Client: Which surface of the target does the binder cover?

Consultant: A mostly helical patch and an adjoining loop on a DUF4936 domain-containing protein from Aquitalea. The binder is a nanobody. All structures and binding outcomes here are computed, and none has been measured.

Client: Here are the sequences, each numbered sequentially along its chain.

Target: MSCTVYVYFKIDPASGRQLLPALRQMQAALAVDGIRASLLRRADEAAAAPVQTWMEVYQGVEDVAQFRQQMQQALACFVGVEQMPPRHLECFQPLE

Starting nanobody: QVQLQESGGGLVQAGGSLRLSCAASGRPLSYFNVGWFRQAPGKEREFVAAIDYDDGSTKYVDSVKGRFTISRDNSKNTVYLEMNSLKPEDTAVYYCGAVFQSRRLRRPPSSYTYWGQGTQVTVSS

Here is the predicted structure of the unmutated complex.
Amino acid sequence: MSCTVYVYFKIDPASGRQLLPALRQMQAALAVDGIRASLLRRADEAAAAPVQTWMEVYQGVEDVAQFRQQMQQALACFVGVEQMPPRHLECFQPLE
Amino acid sequence: QVQLQESGGGLVQAGGSLRLSCAASGRPLSYFNVGWFRQAPGKEREFVAAIDYDDGSTKYVDSVKGRFTISRDNSKNTVYLEMNSLKPEDTAVYYCGAVFQSRRLRRPPSSYTYWGQGTQVTVSS
Repeated sequence: MSCTVYVYFKIDPASGRQLLPALRQMQAALAVDGIRASLLRRADEAAAAPVQTWMEVYQGVEDVAQFRQQMQQALACFVGVEQMPPRHLECFQPLE
Repeated sequence: QVQLQESGGGLVQAGGSLRLSCAASGRPLSYFNVGWFRQAPGKEREFVAAIDYDDGSTKYVDSVKGRFTISRDNSKNTVYLEMNSLKPEDTAVYYCGAVFQSRRLRRPPSSYTYWGQGTQVTVSS
């Protein structure tokens, strides 16, 4: 049974621009074993807003507990835990 | 970025031994599964051995079991392949590859993200 994992956080645009390359490397590393990753911004926020909402999306996650550990390791490896604002994780399953 | 460099290849007589090294820079290899692959002339790159990032568990292709040992030394950011009882059939260019924490250790070359340039191993009869 696969799940979709959503991770969202708020970030100022300057910090987001600085972190974006590292976040993309982190997601590329996590995109193994059929997991697909994307990075989104809330569409109806103004581009000049002082704080933006960003969302990491991971589809095809078969073991959420293990994936949470892998995400923490990838964050440490590629980004640095202290570089990120607080992140909020939610997991969803398909409706059957 | 993870940069990998293989070393330790060479010419050896059948029955001999070699130790290959895969040294990494850029990121600690302790985050990655590491595999050794080999490619003989006119053949595709084939899996040889791999070691898990976490518990150090290993996988080997059947033709090298009991003869080859993969190991890692995180303090040197290096993975090794100890090759004993070498046969002419082991002649190939040996590559190390790394991938972030994949669940299965035995995986095709296309699933690995980072590669070294390779080291030649030639086993004479």

Where do they meet?

Consultant: The binder's CDR1 lies against target C77 and F78. In CDR3, F100 sits among target A29, L30, Q70, Q73, A74 and F78, while R103 and R107 reach the target's loop residue D33. Each candidate is compared with the incumbent, the best design so far.

Client: What does R103Q in CDR3 do?

Consultant: Predicted affinity is essentially unchanged, so the incumbent stays. Glutamine keeps the backbone hydrogen bond to target D33 and adds a hydrogen bond to target Q66. Arginine's charge seems dispensable here.

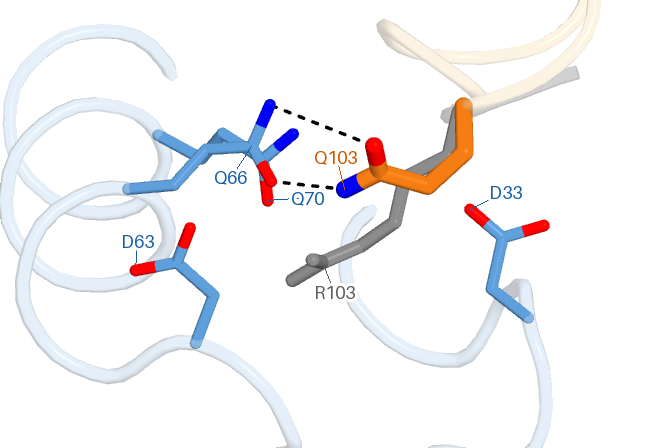
R103Q near target D33 and Q66, with the old side chain gray, the new one orange and target residues blue. Each close-up shows one of several predicted models, with close polar atoms joined by dashes; a bond that most other predictions lack is treated as absent in the text.

Client: And Q101M, also in CDR3?

Consultant: It is predicted to impair binding and is dropped. The backbone bond to target Q70 survives, but the side chain shifts from Q70 to Q73, and binder R103 loses target D33. Methionine may suit these polar neighbors less well.

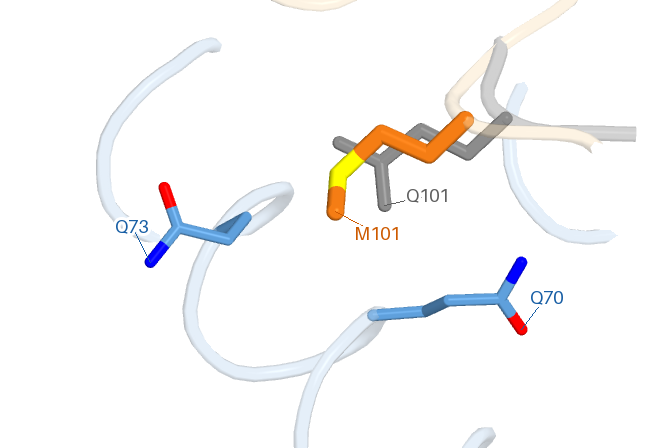
Q101M beside target Q70 and Q73.

Client: What about R27P in CDR1?

Consultant: Predicted affinity increases, making this the incumbent. Arginine touched target C77 and hydrogen-bonded to its backbone; proline gives up that bond but rests against both C77 and F78. A compact nonpolar ring plausibly suits this hydrophobic spot.

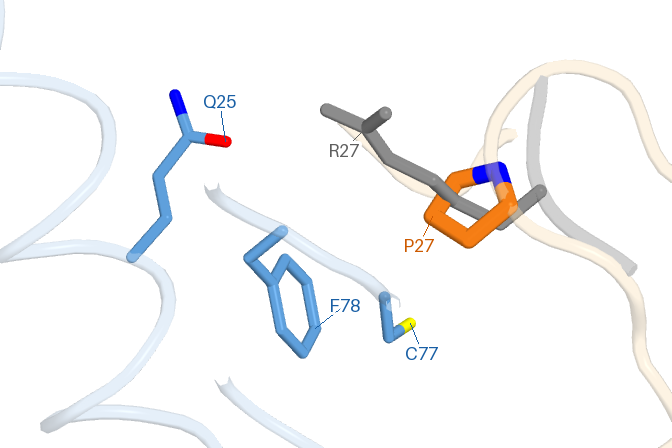
R27P with target C77 and F78.

Client: Suppose Y31Q/R103Q/T113R are added, spanning CDR1 and CDR3?

Consultant: Together they are predicted to stabilize the complex, and all carry forward. Q31 keeps tyrosine's contact with target C77 but loses Q73. Q103 trades a salt bridge with target E62 for a hydrogen bond to Q66. R113 bonds to target A28's backbone, where threonine had no steady contact. Binder Q101 and S102 gain hydrogen bonds to Q73 and D33, while R107 loses its salt bridge. No single edit can take the credit.

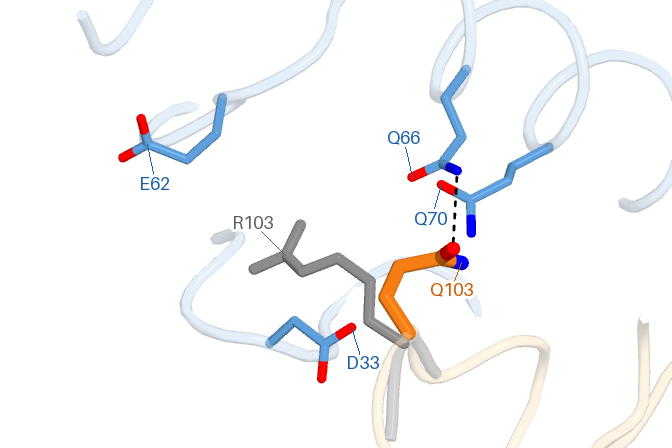
R103Q with target D33, E62 and Q66.

Client: How does V99I in CDR3 fare?

Consultant: Predicted affinity holds about level, and valine stays. Both side chains lean on target V32, so the extra carbon apparently adds little. Binder R107 regains its salt bridge with target D33, to no evident benefit.

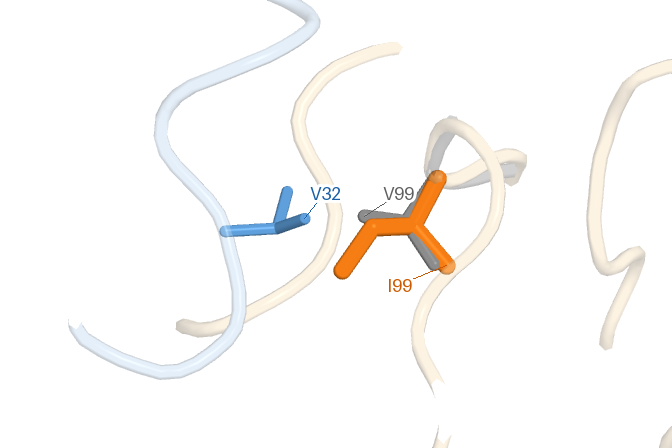
V99I beside target V32.

Client: And R113M?

Consultant: This is predicted to destabilize the complex, so arginine remains. Methionine still touches target A28 but cannot donate the hydrogen bond to its backbone, a likely cause. Binder V2 also loses target F78.

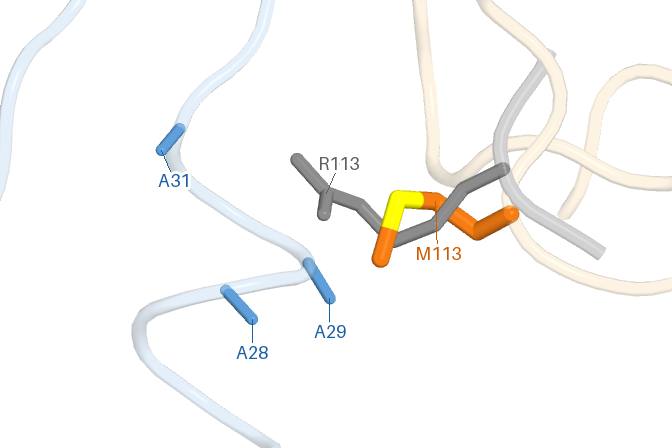
R113M near target A28 and A31.

Client: What happens with N33S/Q101G/S110A, across CDR1 and CDR3?

Consultant: Predicted affinity decreases sharply, and none is kept. Binder positions 33 and 110 have no steady target contact before or after. Glycine only grazes target Q70, losing glutamine's bonds to Q70 and Q73. That makes Q101G the suspect, though it isn't isolated.

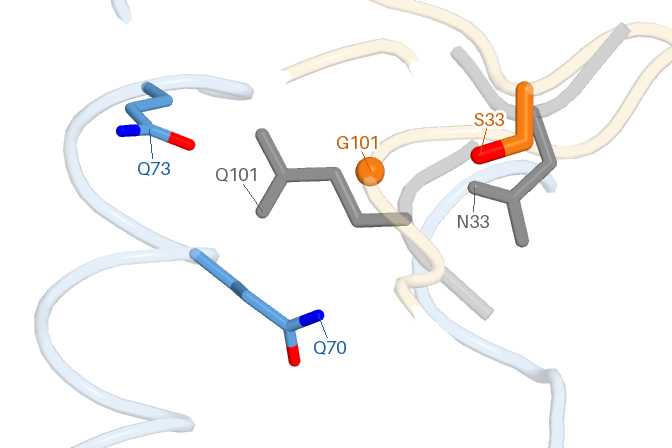
Q101G and N33S, with target Q70 and Q73.

Client: Y53K, in CDR2?

Consultant: It is predicted to impair binding severely and is rejected. Tyrosine only brushed target Q70, yet with lysine the nanobody cannot be placed reliably. So faint a contact doesn't explain this.

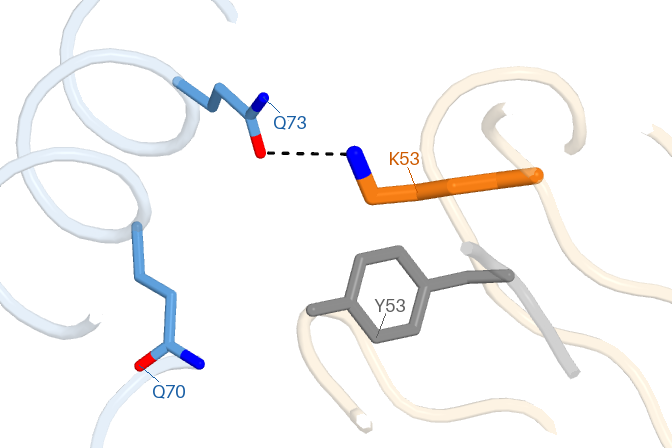
Y53K near target Q70 and Q73.

Client: What does F100G do in CDR3?

Consultant: Predicted affinity decreases steeply, so phenylalanine stays. Its ring lay among target A29, L30, Q73, A74 and F78; with glycine, no dependable pose emerges. Removing the side chain presumably empties the center of the interface.

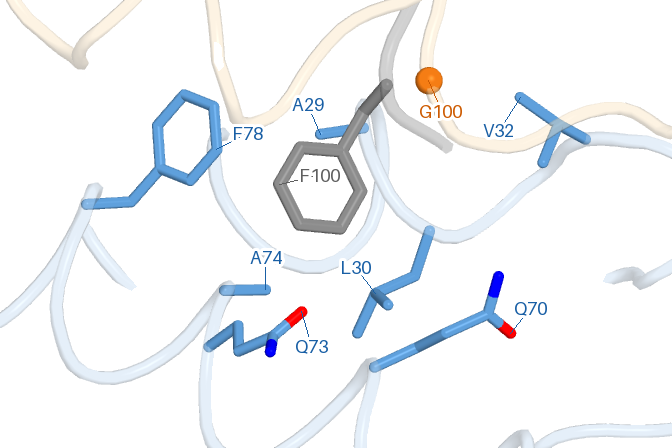
F100G laid onto the earlier design's pose, with target A29, L30, A74 and F78.

Client: And F100M?

Consultant: This candidate is predicted to destabilize the complex greatly and is discarded. Again the pose is uncertain. Methionine is hydrophobic but flexible, suggesting that the site needs the ring's broad, rigid shape as well.

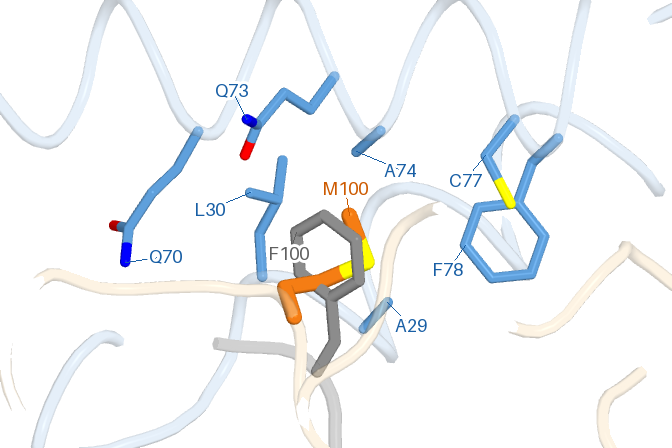
F100M among target A29, L30, A74 and F78.

Client: How about S102A in CDR3?

Consultant: Predicted affinity decreases, and serine is retained. Its hydroxyl hydrogen-bonded to target D33, which alanine scarcely reaches, and binder F100 loses target F78. The hydroxyl probably helps position the loop.

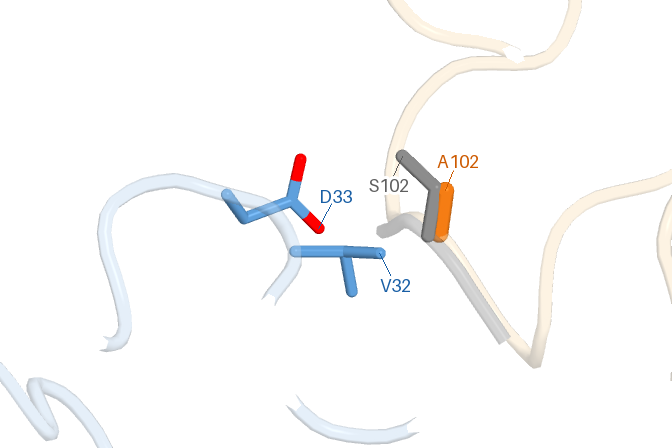
S102A beside target V32 and D33.

Client: What of R104N/R106N/Y114I, all in CDR3?

Consultant: The combination is predicted to impair binding heavily and goes no further. R106 had a salt bridge with target D33, R104 skimmed that residue, and Y114 skimmed target A29 and F78. No replacement holds a steady contact. Losing positive charge near an aspartate may hurt, but the effects can't be separated.

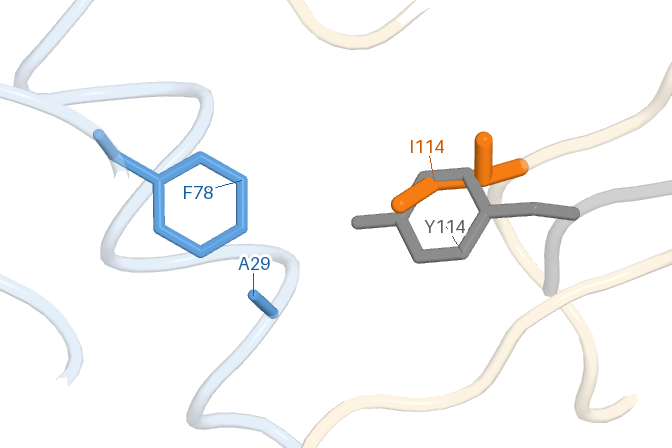
Y114I with target A29 and F78.

Client: And Q101G/Q103S/R113A?

Consultant: Predicted affinity decreases drastically, leaving the incumbent in place. The original residues hydrogen-bonded to target Q70 and Q73, D33 and Q66, and A28, respectively. With all shortened, no trustworthy pose is found, perhaps because too much polar anchoring disappears at once.

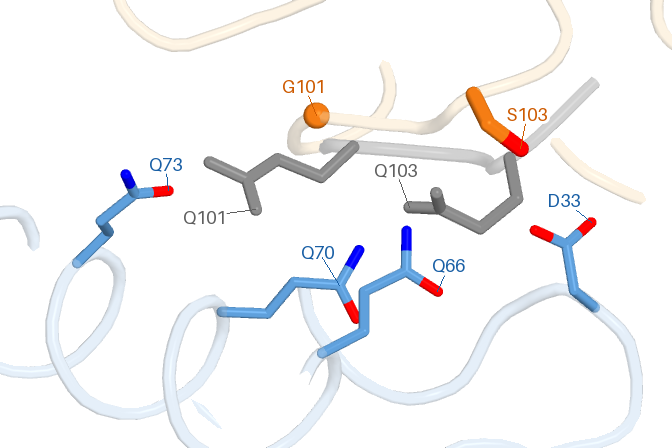
Q101G and Q103S, with target D33, Q66, Q70 and Q73.

Client: What about Y114F?

Consultant: It is predicted to destabilize the complex substantially, so tyrosine stays. Phenylalanine actually sits more snugly against target A29 and F78, but binder Q101 and Q103 lose their packing against Q70 and Q66. The hydroxyl might support the loop's shape; the local contacts don't explain the loss.

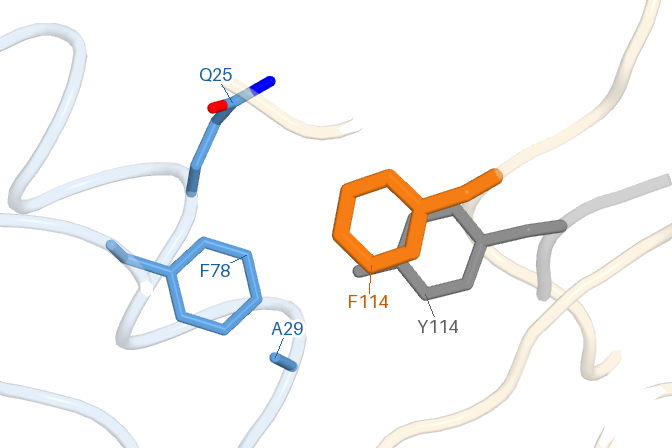
Y114F near target A29 and F78.

Client: S102L?

Consultant: A large decrease in predicted affinity rules it out, and the pose is unresolved. Leucine cannot replace serine's hydrogen bond to target D33. Alanine lacked it too but cost less, so nonpolar bulk beside the carboxylate probably adds a penalty.

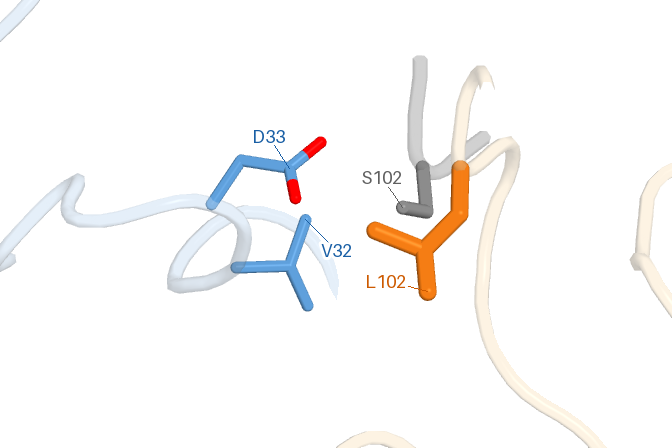
S102L beside target V32 and D33.

Client: How does Q31R in CDR1 compare?

Consultant: It is predicted to impair binding, and glutamine remains. Both residues touch target C77, so the contacts offer no explanation, though arginine brings a charge with no evident partner.

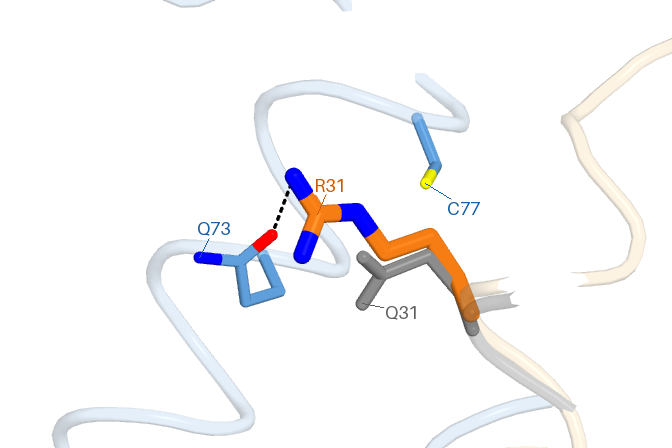
Q31R with target Q73 and C77.

Client: And D52F in CDR2?

Consultant: This edit is predicted to improve binding and gives a new incumbent. Neither residue steadily touches the target, and binder Q103 even loses its hydrogen bond to target Q66. The benefit may be indirect, perhaps through loop shape.

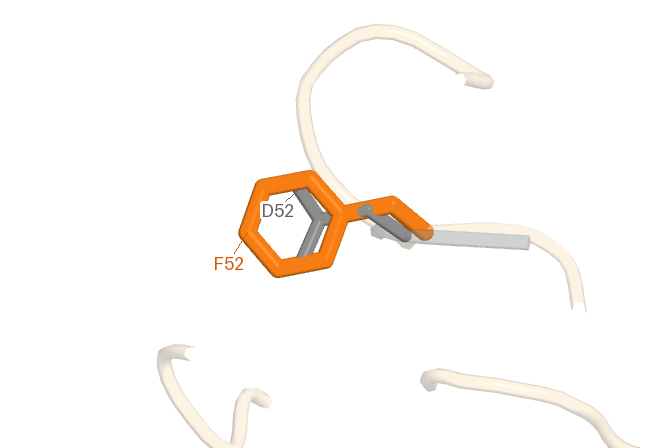
D52F, with no target residue close enough to draw.

Client: What does Y53K do alongside F52?

Consultant: Predicted affinity decreases markedly, so Y53 stays. Tyrosine grazed target Q66; lysine hydrogen-bonds to target Q73, while binder Q101 loses its bonds to Q70 and Q73, and F32 loses target F78. Given both lysine results, tyrosine may help organize the neighboring loops.

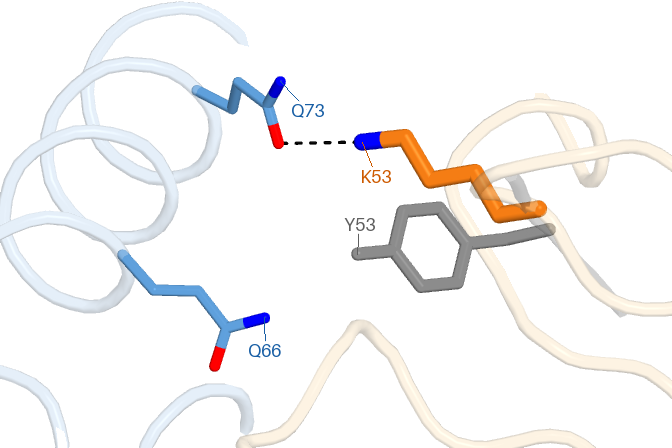
Y53K near target Q66 and Q73.

Client: And R113V?

Consultant: It is predicted to destabilize the complex and is not adopted. Arginine now bonds to the backbone of target A28 and A31, whereas valine makes no steady contact. Binder R106 also loses its salt bridge with target D33. Together with methionine's result, this points to a need for a long hydrogen-bond donor.

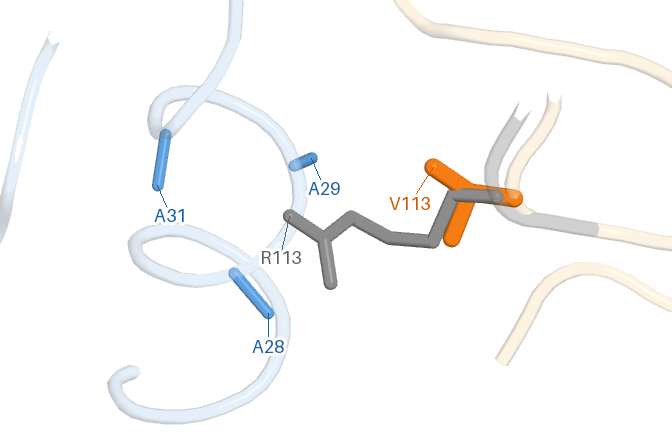
R113V near target A28 and A31.

Client: Which design is best overall?

Consultant: The one carrying R27P/Y31Q/D52F/R103Q/T113R. Its modelled interface is confident, and its predicted affinity is far above the starting design's.

Final nanobody: QVQLQESGGGLVQAGGSLRLSCAASGPPLSQFNVGWFRQAPGKEREFVAAIFYDDGSTKYVDSVKGRFTISRDNSKNTVYLEMNSLKPEDTAVYYCGAVFQSQRLRRPPSSYRYWGQGTQVTVSS

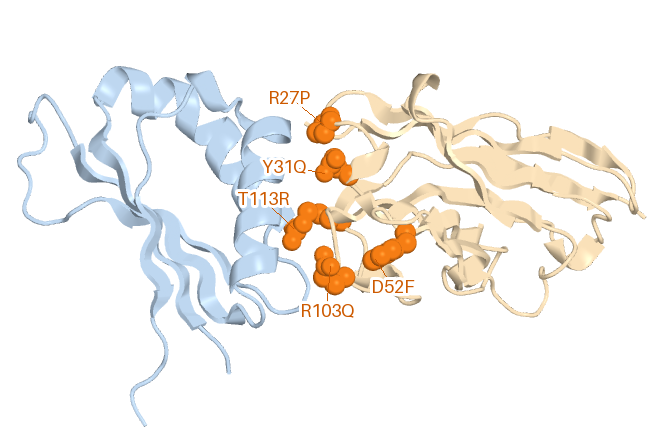
The final complex, with the target pale blue, the binder pale orange and side chains that differ from the start as orange spheres.

Client: So what does this target want from a binder?

Consultant: The predictions favor an aromatic ring at binder position 100, among target A29, L30, A74 and F78, and compact proline at 27 against C77 and F78. Around that core they favor polar side chains: glutamine at 101 for target Q70 and Q73, small serine at 102 for D33, and arginine at 113 for the backbone of A28 and A31. R106 supplies a salt bridge to D33, though its contribution isn't isolated, while 103 accepts glutamine or arginine.

They also favor F52, Y53 and Y114, despite little or no direct contact, and glutamine over arginine at 31. They argue against shrinking F100, putting nonpolar side chains at 101, 102 or 113, and assuming that an added contact means higher predicted affinity.